Fitting a minibinder to a Pseudomonas carrier domain-containing protein

A surface that mixes hydrocarbon with charge poses a double problem: a binder must shield the nonpolar side chains from water without stranding the charged ones. The site considered here, on a carrier domain-containing protein from Pseudomonas, was of this kind, with leucines, isoleucines and valines lying among lysines, arginines and glutamates.

The target sequence: MNLSELKKLVQARIDEKANIILDEKVVNDGAAFGELQIYFCLRRILNKKATLEDFGVLHAVSDLLQATGIISANQTLGSRVAP

The starting minibinder, of 94 residues: NSSAKAKFTGPAGALLYFLLSQLAIIVMLFTALIDYSNTDDVKDVEKRFNEAFEFYDELEEEFGDEPGFKVLKDFADLMREMLDIIIKDYEENN

Predicted complex (target, then binder):
Amino acid sequence: MNLSELKKLVQARIDEKANIILDEKVVNDGAAFGELQIYFCLRRILNKKATLEDFGVLHAVSDLLQATGIISANQTLGSRVAP
Amino acid sequence: NSSAKAKFTGPAGALLYFLLSQLAIIVMLFTALIDYSNTDDVKDVEKRFNEAFEFYDELEEEFGDEPGFKVLKDFADLMREMLDIIIKDYEENN
């Protein structure tokens, strides 16, 4: 699989989850909505368009993991990624 | 991370260590993917992936036979494929 094929796969997963949400019209589609947010994030990453929000979500989790001691400061976004 | 493991004692502590370590590996791998979005330095991206894979290898040594570990293994295998795709694309365009 090459990068172009990977981008097409991610787009197909986005379309699949969007169709589930629109077709069912059920308020309780939270799982499909959550999956869609991850696929949007992956599409942005593969297109070199990750946002500060994408960074912030992972940074918050990384900060909590650092506070537990499970990972160190040199393994976190704060030590590795310039804003 | 063996020094971090000392904080997690008994059967409940071992379970918590296993769960938190899996989350840590997943976050580190997604963080490396975001680095790919923010840099042209593919060697630095690869280094960040490899740090997460080193932690994965340590966790596999102790917990590799646990039923839940297969899900993490399948995810790590996917991330290795994504890294390979990223490196090959960089080499073709540079």
């Amino acid at each position: 699989m090459n990068l172009s094929e990977l981008k097409k796969l991610v787009q197909a997963r986005i379309d699949e989850k969007a169709n589930i949400i629109l077709d069912e019209k059920v308020v309780n589609d939270g799982a499909a909505f959550g999956e869609l947010q991850i696929y949007f994030c992956l599409r942005r990453i593969l297109n070199k368009k990750a946002t500060l929000e994408d960074f912030g979500v992972l940074h918050a989790v990384s900060d909590l993991l650092q506070a537990t001691g499970i990972i160190s400061a040199n393994q976190t976004l704060g030590s590795r990624v310039a804003p | 991370n063996s020094s971090a493991k000392a904080k997690f004692t008994g059967p409940a502590g071992a379970l918590l260590y296993f769960l938190l370590s899996q989350l840590a590996i997943i976050v580190m791998l997604f963080t490396a993917l975001i680095d790919y979005s923010n840099t042209d330095d593919v060697k630095d991206v690869e280094k960040r992936f490899n740090e997460a894979f080193e932690f994965y290898d340590e966790l596999e040594e102790e917990f590799g036979d646990e039923p839940g570990f297969k899900v993490l293994k399948d995810f790590a295998d996917l991330m290795r494929e994504m890294l390979d795709i990223i490196i090959k694309d960089y080499e073709e365009n540079n």

All structures were generated by computer, and all effects on binding were predicted from them rather than measured. Each step mutated the binder and compared it with the baseline, the best design up to that point.

In step 1, the binder bearing L20F was predicted to stick to the target about as well as the baseline. Leu20, in binder helix 2, had rested against target Thr68 and Ile70, whereas Phe20 reached only Ile70. The larger ring apparently offered no better fit, and leucine stayed.

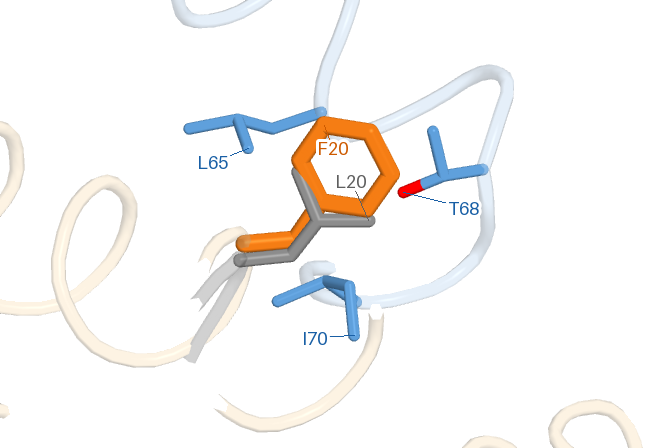
L20F beside target Leu65, Thr68 and Ile70, with the old side chain gray, the new one orange and target residues blue. These views use one predicted model apiece and draw its polar contacts as dashes; the description keeps to bonds found in a majority of the models.

In step 2, S37V with M82I produced tighter predicted binding. In helix 2, Ser37 had touched target Ile45 and Lys48 and hydrogen-bonded to the backbone of Lys49 and Ala50; valine kept only Lys48. In helix 4, Ile82 retained methionine's contact with target Leu6 and added Leu42. Extra nonpolar packing may have outweighed the lost hydrogen bonds, though neither mutation was tested alone. Both entered the baseline.

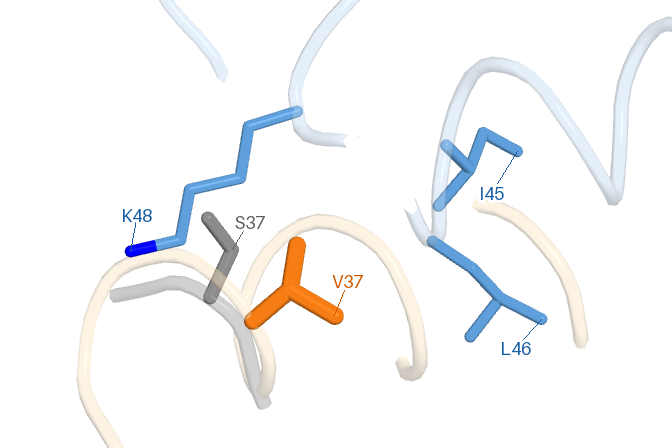
S37V near target Ile45, Leu46 and Lys48, with the old binder laid onto the new pose.

Once D89L was made in step 3, the modelled interaction was essentially preserved. Asp89, in helix 4, had only grazed target Met1 and Asn2, and leucine found no lasting partner. A greasy side chain generally earns little without a surface to cover. The baseline was unchanged.

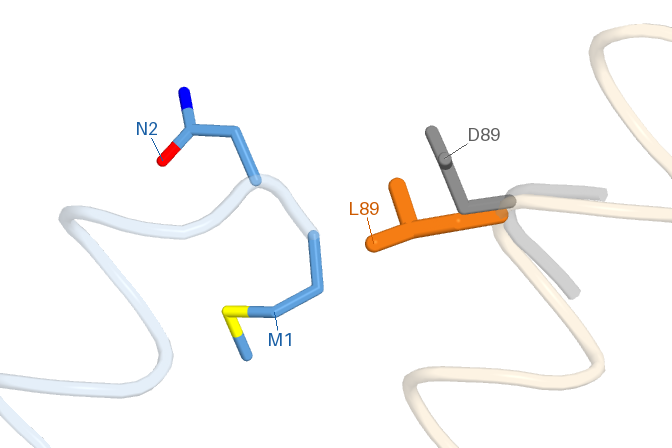
D89L near target Met1 and Asn2.

Introducing F8I, Y36I and I82W in step 4 sharply lowered predicted affinity, and all were discarded. In the baseline, the binder's loop residue Phe8 touched target Ile70, Tyr36 in helix 2 touched target Met1, and Ile82 met target Leu6 and Leu42. The variant could not be placed reliably, so its contacts were unknown. Tryptophan may have been too bulky, but losing either original aromatic ring could also have mattered.

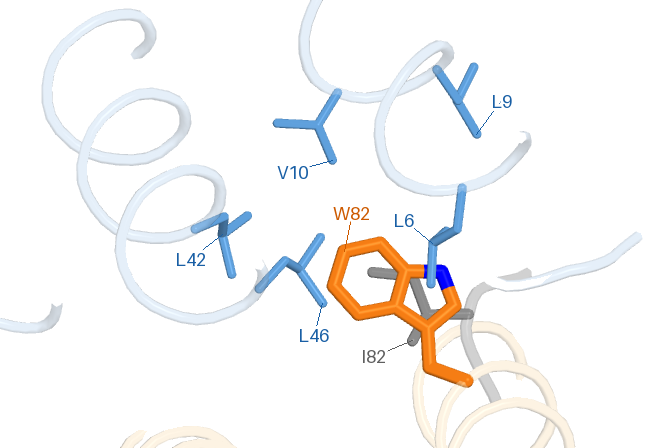
I82W with target Leu6, Leu9, Val10, Leu42 and Leu46.

The D35A variant of step 5 was expected to bind about as tightly as the baseline. Asp35, in helix 2, had lain against target Arg80, while alanine made no persistent contact. Despite the opposite charges, that pairing seemed to contribute little. The mutation was not kept.

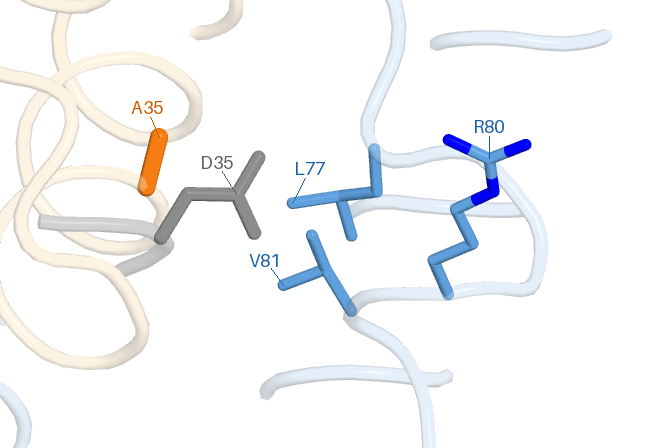
D35A with target Leu77, Arg80 and Val81.

In step 6, the binder carrying V37I, D77L and D89P was predicted to hold the target about as well as the baseline, which stayed in place. Ile37 added target Leu46 to the existing Lys48 contact. In helix 4, Leu77 lost aspartate's faint touch on target Arg13, while Pro89 settled against target Asn2. Proline tends to disturb helices, so small gains and costs may have cancelled.

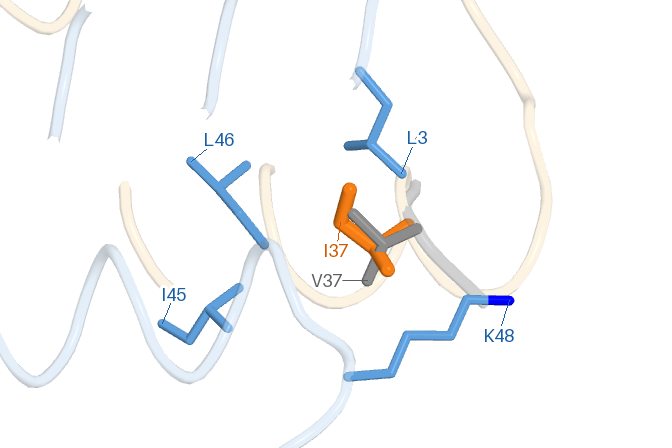
V37I among target Leu3, Ile45, Leu46 and Lys48.

Step 7 combined F30I and K47R, producing far tighter predicted binding. Phe30, in helix 2, had contacted target Ile38, Cys41, Leu42, Ile45 and Leu58; isoleucine kept only Leu58. Position 47, in helix 3, had no stable target partner before or after. Elsewhere, binder Val37 reached target Leu3, binder Phe75 reached target Leu42, and binder Arg48 hydrogen-bonded to the target backbone at Thr76. Perhaps removing a bulky ring let the surfaces seat better, although an indirect effect of Arg47 could not be excluded. Both mutations were carried forward.

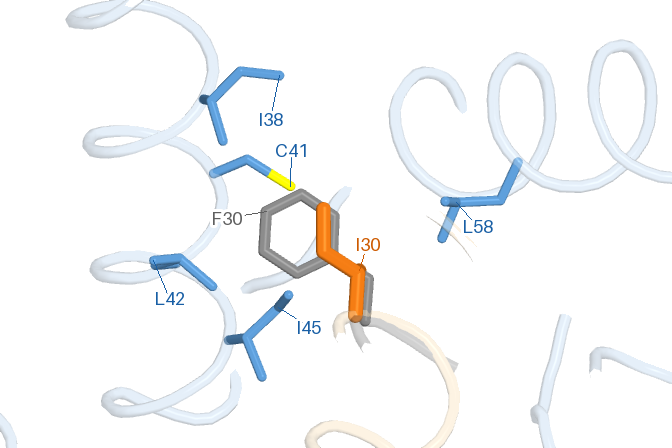
F30I with target Ile38, Cys41, Leu42, Ile45 and Leu58.

Once Q22R and Y90D were made in step 8, the computed interaction was undermined, and both were dropped. Neither position 22 in helix 2 nor position 90 in helix 4 engaged the target steadily in either form, so their contacts offered no explanation. Binder Leu33 did lose target Ile45 and Leu46, suggesting an indirect effect on how the helices sat.

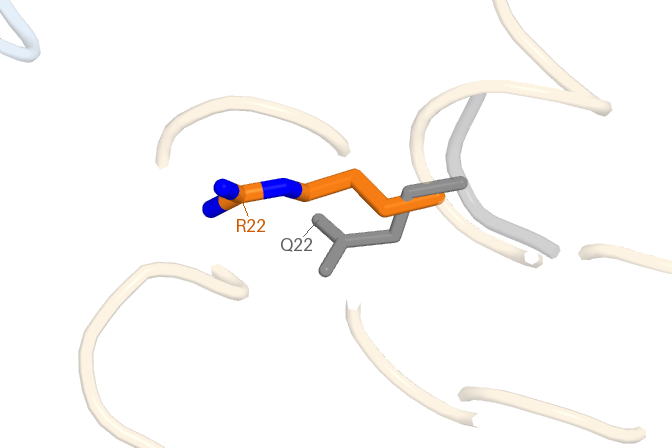
Q22R, with no target residue near enough to be drawn.

Introducing F8L and D77E in step 9 lowered predicted affinity. Phe8 had reached from its loop to target Ile70, which leucine failed to do. Glu77 lost aspartate's glancing contact with target Arg13, and binder Arg48 lost its backbone hydrogen bond. The missing ring was a plausible cause, though not an isolated one, and the baseline stood.

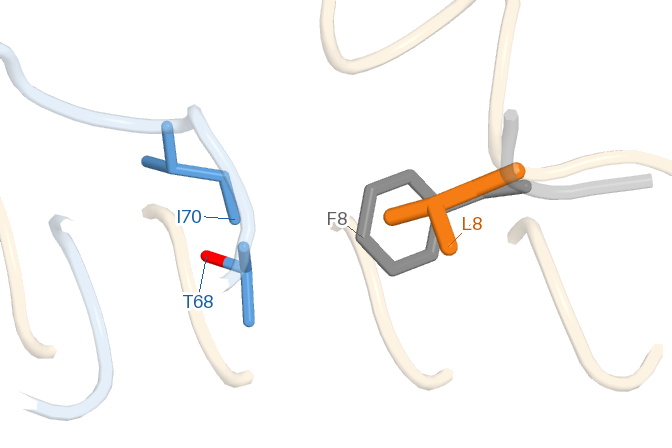
F8L near target Thr68 and Ile70.

The step 10 variant, with L23I, D77Y and I82L, was expected to bind roughly as tightly as the baseline. Position 23, in helix 2, still only brushed target Val61 and Leu65, as position 77 did target Arg13. Leu82 extended its packing from target Leu6 to include Leu9 and Val10, yet the broader contact brought no net benefit in this combination. None was retained.

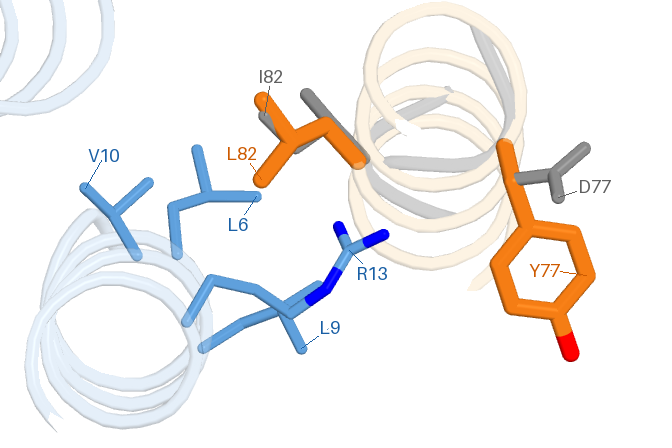
I82L and D77Y with target Leu6, Leu9, Val10 and Arg13.

In step 11, the binder bearing F55L, I82A and I85L was predicted to stick better than the baseline, and replaced it. Leu55, in helix 3, gave up phenylalanine's contact with target Ile70. In helix 4, Ala82 still touched target Leu6, while Leu85 added target Leu9 to Glu5 and Leu6. Alanine and leucine both suit a helix better than beta-branched isoleucine, which may have helped alongside the new packing. The separate contributions remained unresolved.

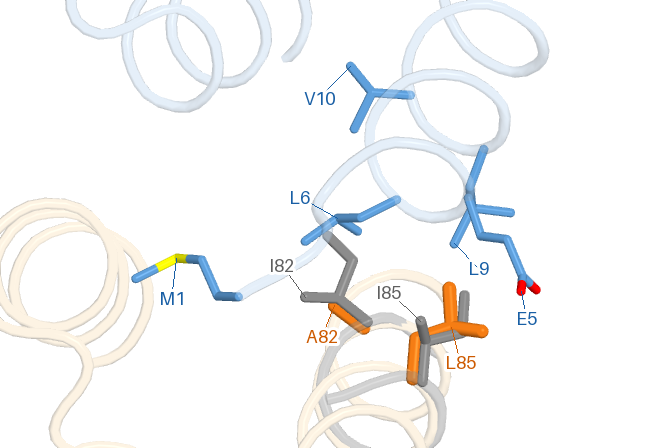
I85L and I82A with target Met1, Glu5, Leu6, Leu9 and Val10.

What Y36F and D44Q produced in step 12 was weaker predicted binding. Phe36 lay against target Met1 as tyrosine had. In helix 3, however, Asp44 had formed a salt bridge with target Arg80, and neutral glutamine made no lasting contact. Losing the charge was the more visible explanation, though the tyrosine hydroxyl might also have mattered. Both were set aside.

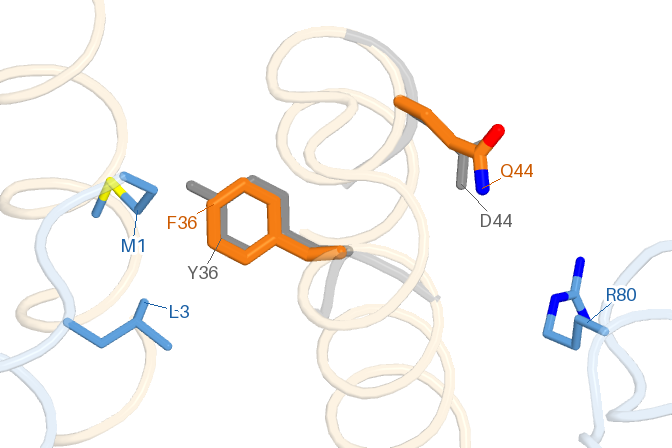
Y36F and D44Q with target Met1, Leu3 and Arg80.

Once L78F was made in step 13, the modelled interaction was strengthened. Leu78, in helix 4, had touched target Leu9, Arg13 and Tyr39; phenylalanine kept these and reached Val10. Nearby, binder Asp74 formed a salt bridge with target Arg13, replacing that of binder Glu81, and binder Phe75 met target Tyr39. The broad ring probably filled this patch more completely. Here a single mutation could take the credit, and it joined the baseline.

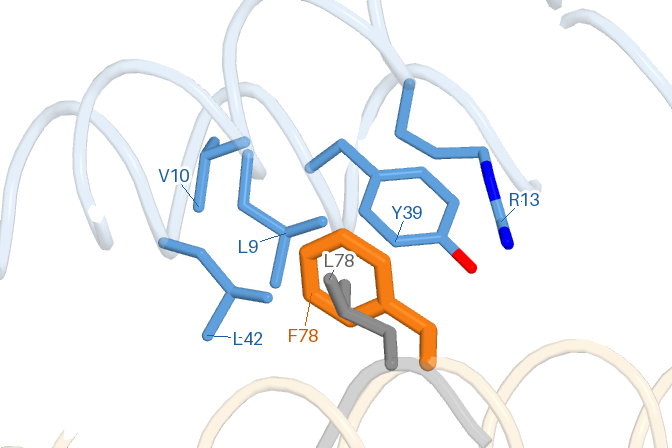
L78F with target Leu9, Val10, Arg13, Tyr39 and Leu42.

Introducing N1V and F78I in step 14 greatly lowered predicted affinity, and neither was kept. At the binder's amino terminus, Asn1 had rested on target Ile70, whereas valine merely skimmed Ile70 and Gln75. Ile78 touched the same target residues as phenylalanine, but binder Asp74 lost its bridge to target Arg13, and binder Asp35 and Arg48 lost hydrogen bonds to the target backbone. A branched side chain may have reached the same neighbours without reproducing the ring's fit, although N1V could have shared the blame.

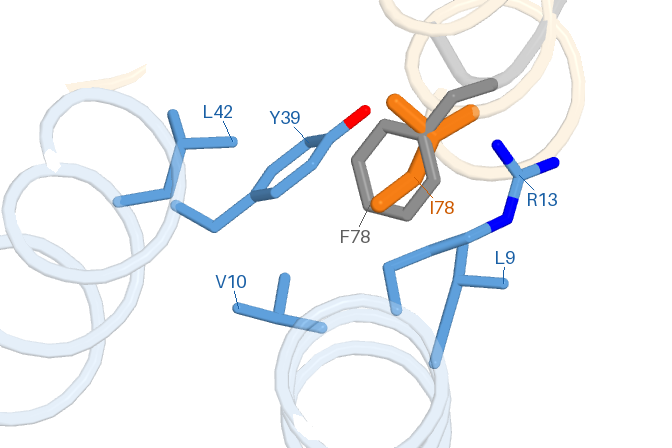
F78I with target Leu9, Val10, Arg13, Tyr39 and Leu42.

The step 15 variant, with L20E, L23R and F78M, was expected to bind far more weakly and was rejected. Leu20 had covered target Leu65 and Ile70, Leu23 had lain close to target Val61 and Leu65, and Phe78 had occupied the patch around target Val10. No trustworthy arrangement of the new complex emerged. Charges facing hydrocarbon were a likely liability, since burying them strips away their water, but the ring at 78 was lost too.

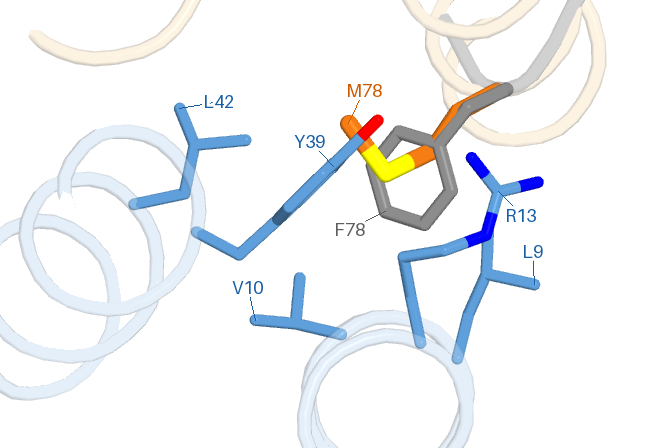
F78M near target Leu9, Val10, Arg13, Tyr39 and Leu42, with the variant laid onto the earlier design's pose.

In step 16, the binder carrying I34M and D74T was predicted to stick less well than the baseline. Ile34, in helix 2, had contacted target Ile45, Phe55 and Leu77; methionine lost Leu77. Asp74 had bridged to target Arg13 and Lys17, despite lying near the like-charged Glu35, while threonine only grazed target Lys17, Glu35 and Tyr39. Poorer packing and lost charge pairing could each have contributed, and neither mutation went forward.

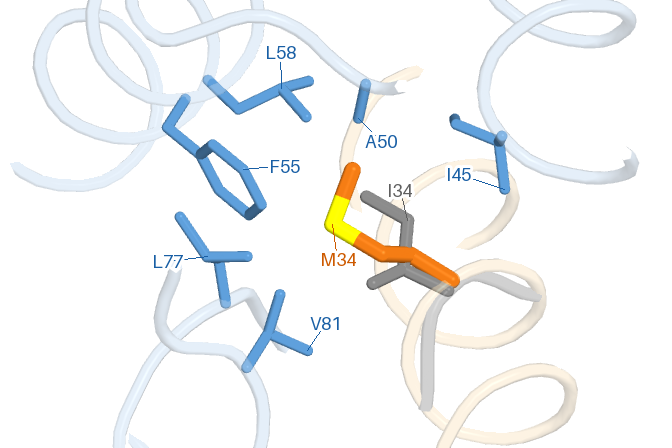
I34M with target Ile45, Ala50, Phe55, Leu58, Leu77 and Val81.

In step 17, Y36N produced much weaker predicted binding and was discarded. Tyrosine had leaned on target Met1, whereas the small, polar asparagine found no steady partner. The binder shifted, and its Val27 exchanged target Val61 and Leu65 for Leu58. Because the Met1 contact had vanished without evident cost in steps 3 and 5, the ring probably did more than cover that residue, perhaps helping to hold the binder in position.

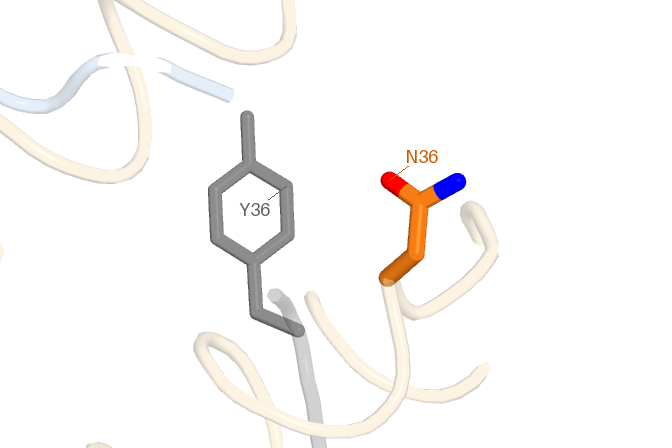
Y36N, with the old binder laid onto the new pose and no target residue near enough to be drawn.

Once D40G and F78L were made in step 18, the computed interaction was weakened, so the baseline was retained. Asp40, in a binder loop, had lain against target Met1, which glycine scarcely reached. Leu78 lost target Val10, while binder Asp74 and Phe75 lost their links to target Arg13 and Tyr39, respectively. This mirrored step 13 and pointed to the ring, though glycine's flexibility may have added a cost.

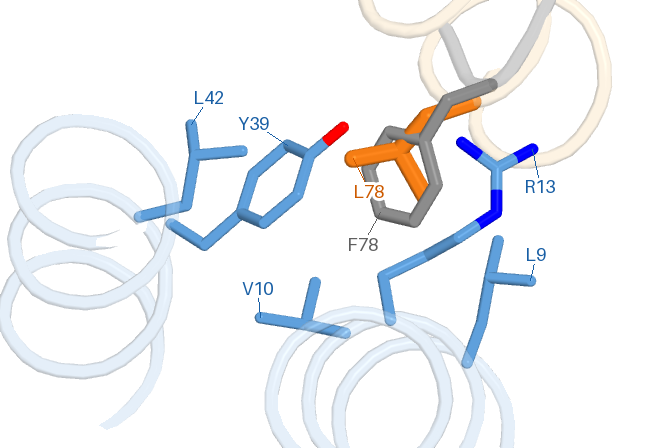
F78L with target Leu9, Val10, Arg13, Tyr39 and Leu42.

The best design overall was that of step 13, predicted to bind far better than the start. It differed from the start by F30I, S37V, K47R, F55L, L78F, M82A and I85L.

Its sequence: NSSAKAKFTGPAGALLYFLLSQLAIIVMLITALIDYVNTDDVKDVERRFNEAFELYDELEEEFGDEPGFKVLKDFADFMREALDLIIKDYEENN

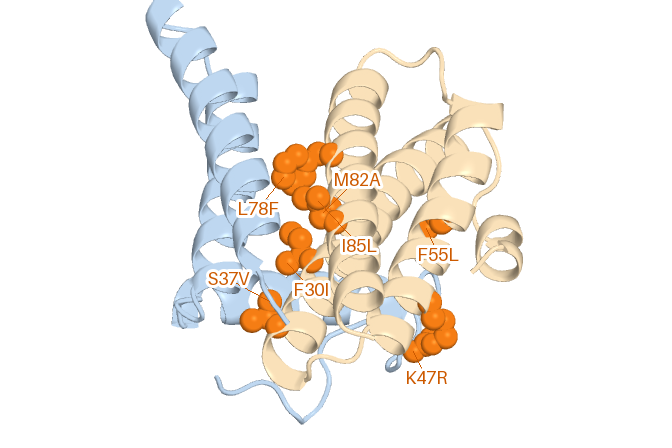
The whole final complex, with the target pale blue, the binder pale orange and side chains that differ from the start shown as orange spheres.

The predictions favored a largely nonpolar face built from binder helices 2 and 4. On helix 2, Leu20, Val27, Ile30, Leu33, Ile34 and Val37 covered a stretch running from target Ile70 and Leu65 to Ile45 and Leu46. On helix 4, Phe78 suited the patch formed by target Leu9, Val10, Arg13 and Tyr39 better than leucine did, Leu85 covered target Leu6 and Leu9, and alanine sufficed at 82.

Around this face, the predictions favored keeping binder Tyr36 and, less certainly because they changed only in combinations, Phe8 beside target Ile70, Asp44 opposite target Arg80, and Asp74 opposite target Arg13 and Lys17. They argued against asparagine at binder position 36 and against losing the ring at 78. With the same caution about combined mutations, they also disfavored charges at 20 and 23, phenylalanine at 30 and tryptophan at 82.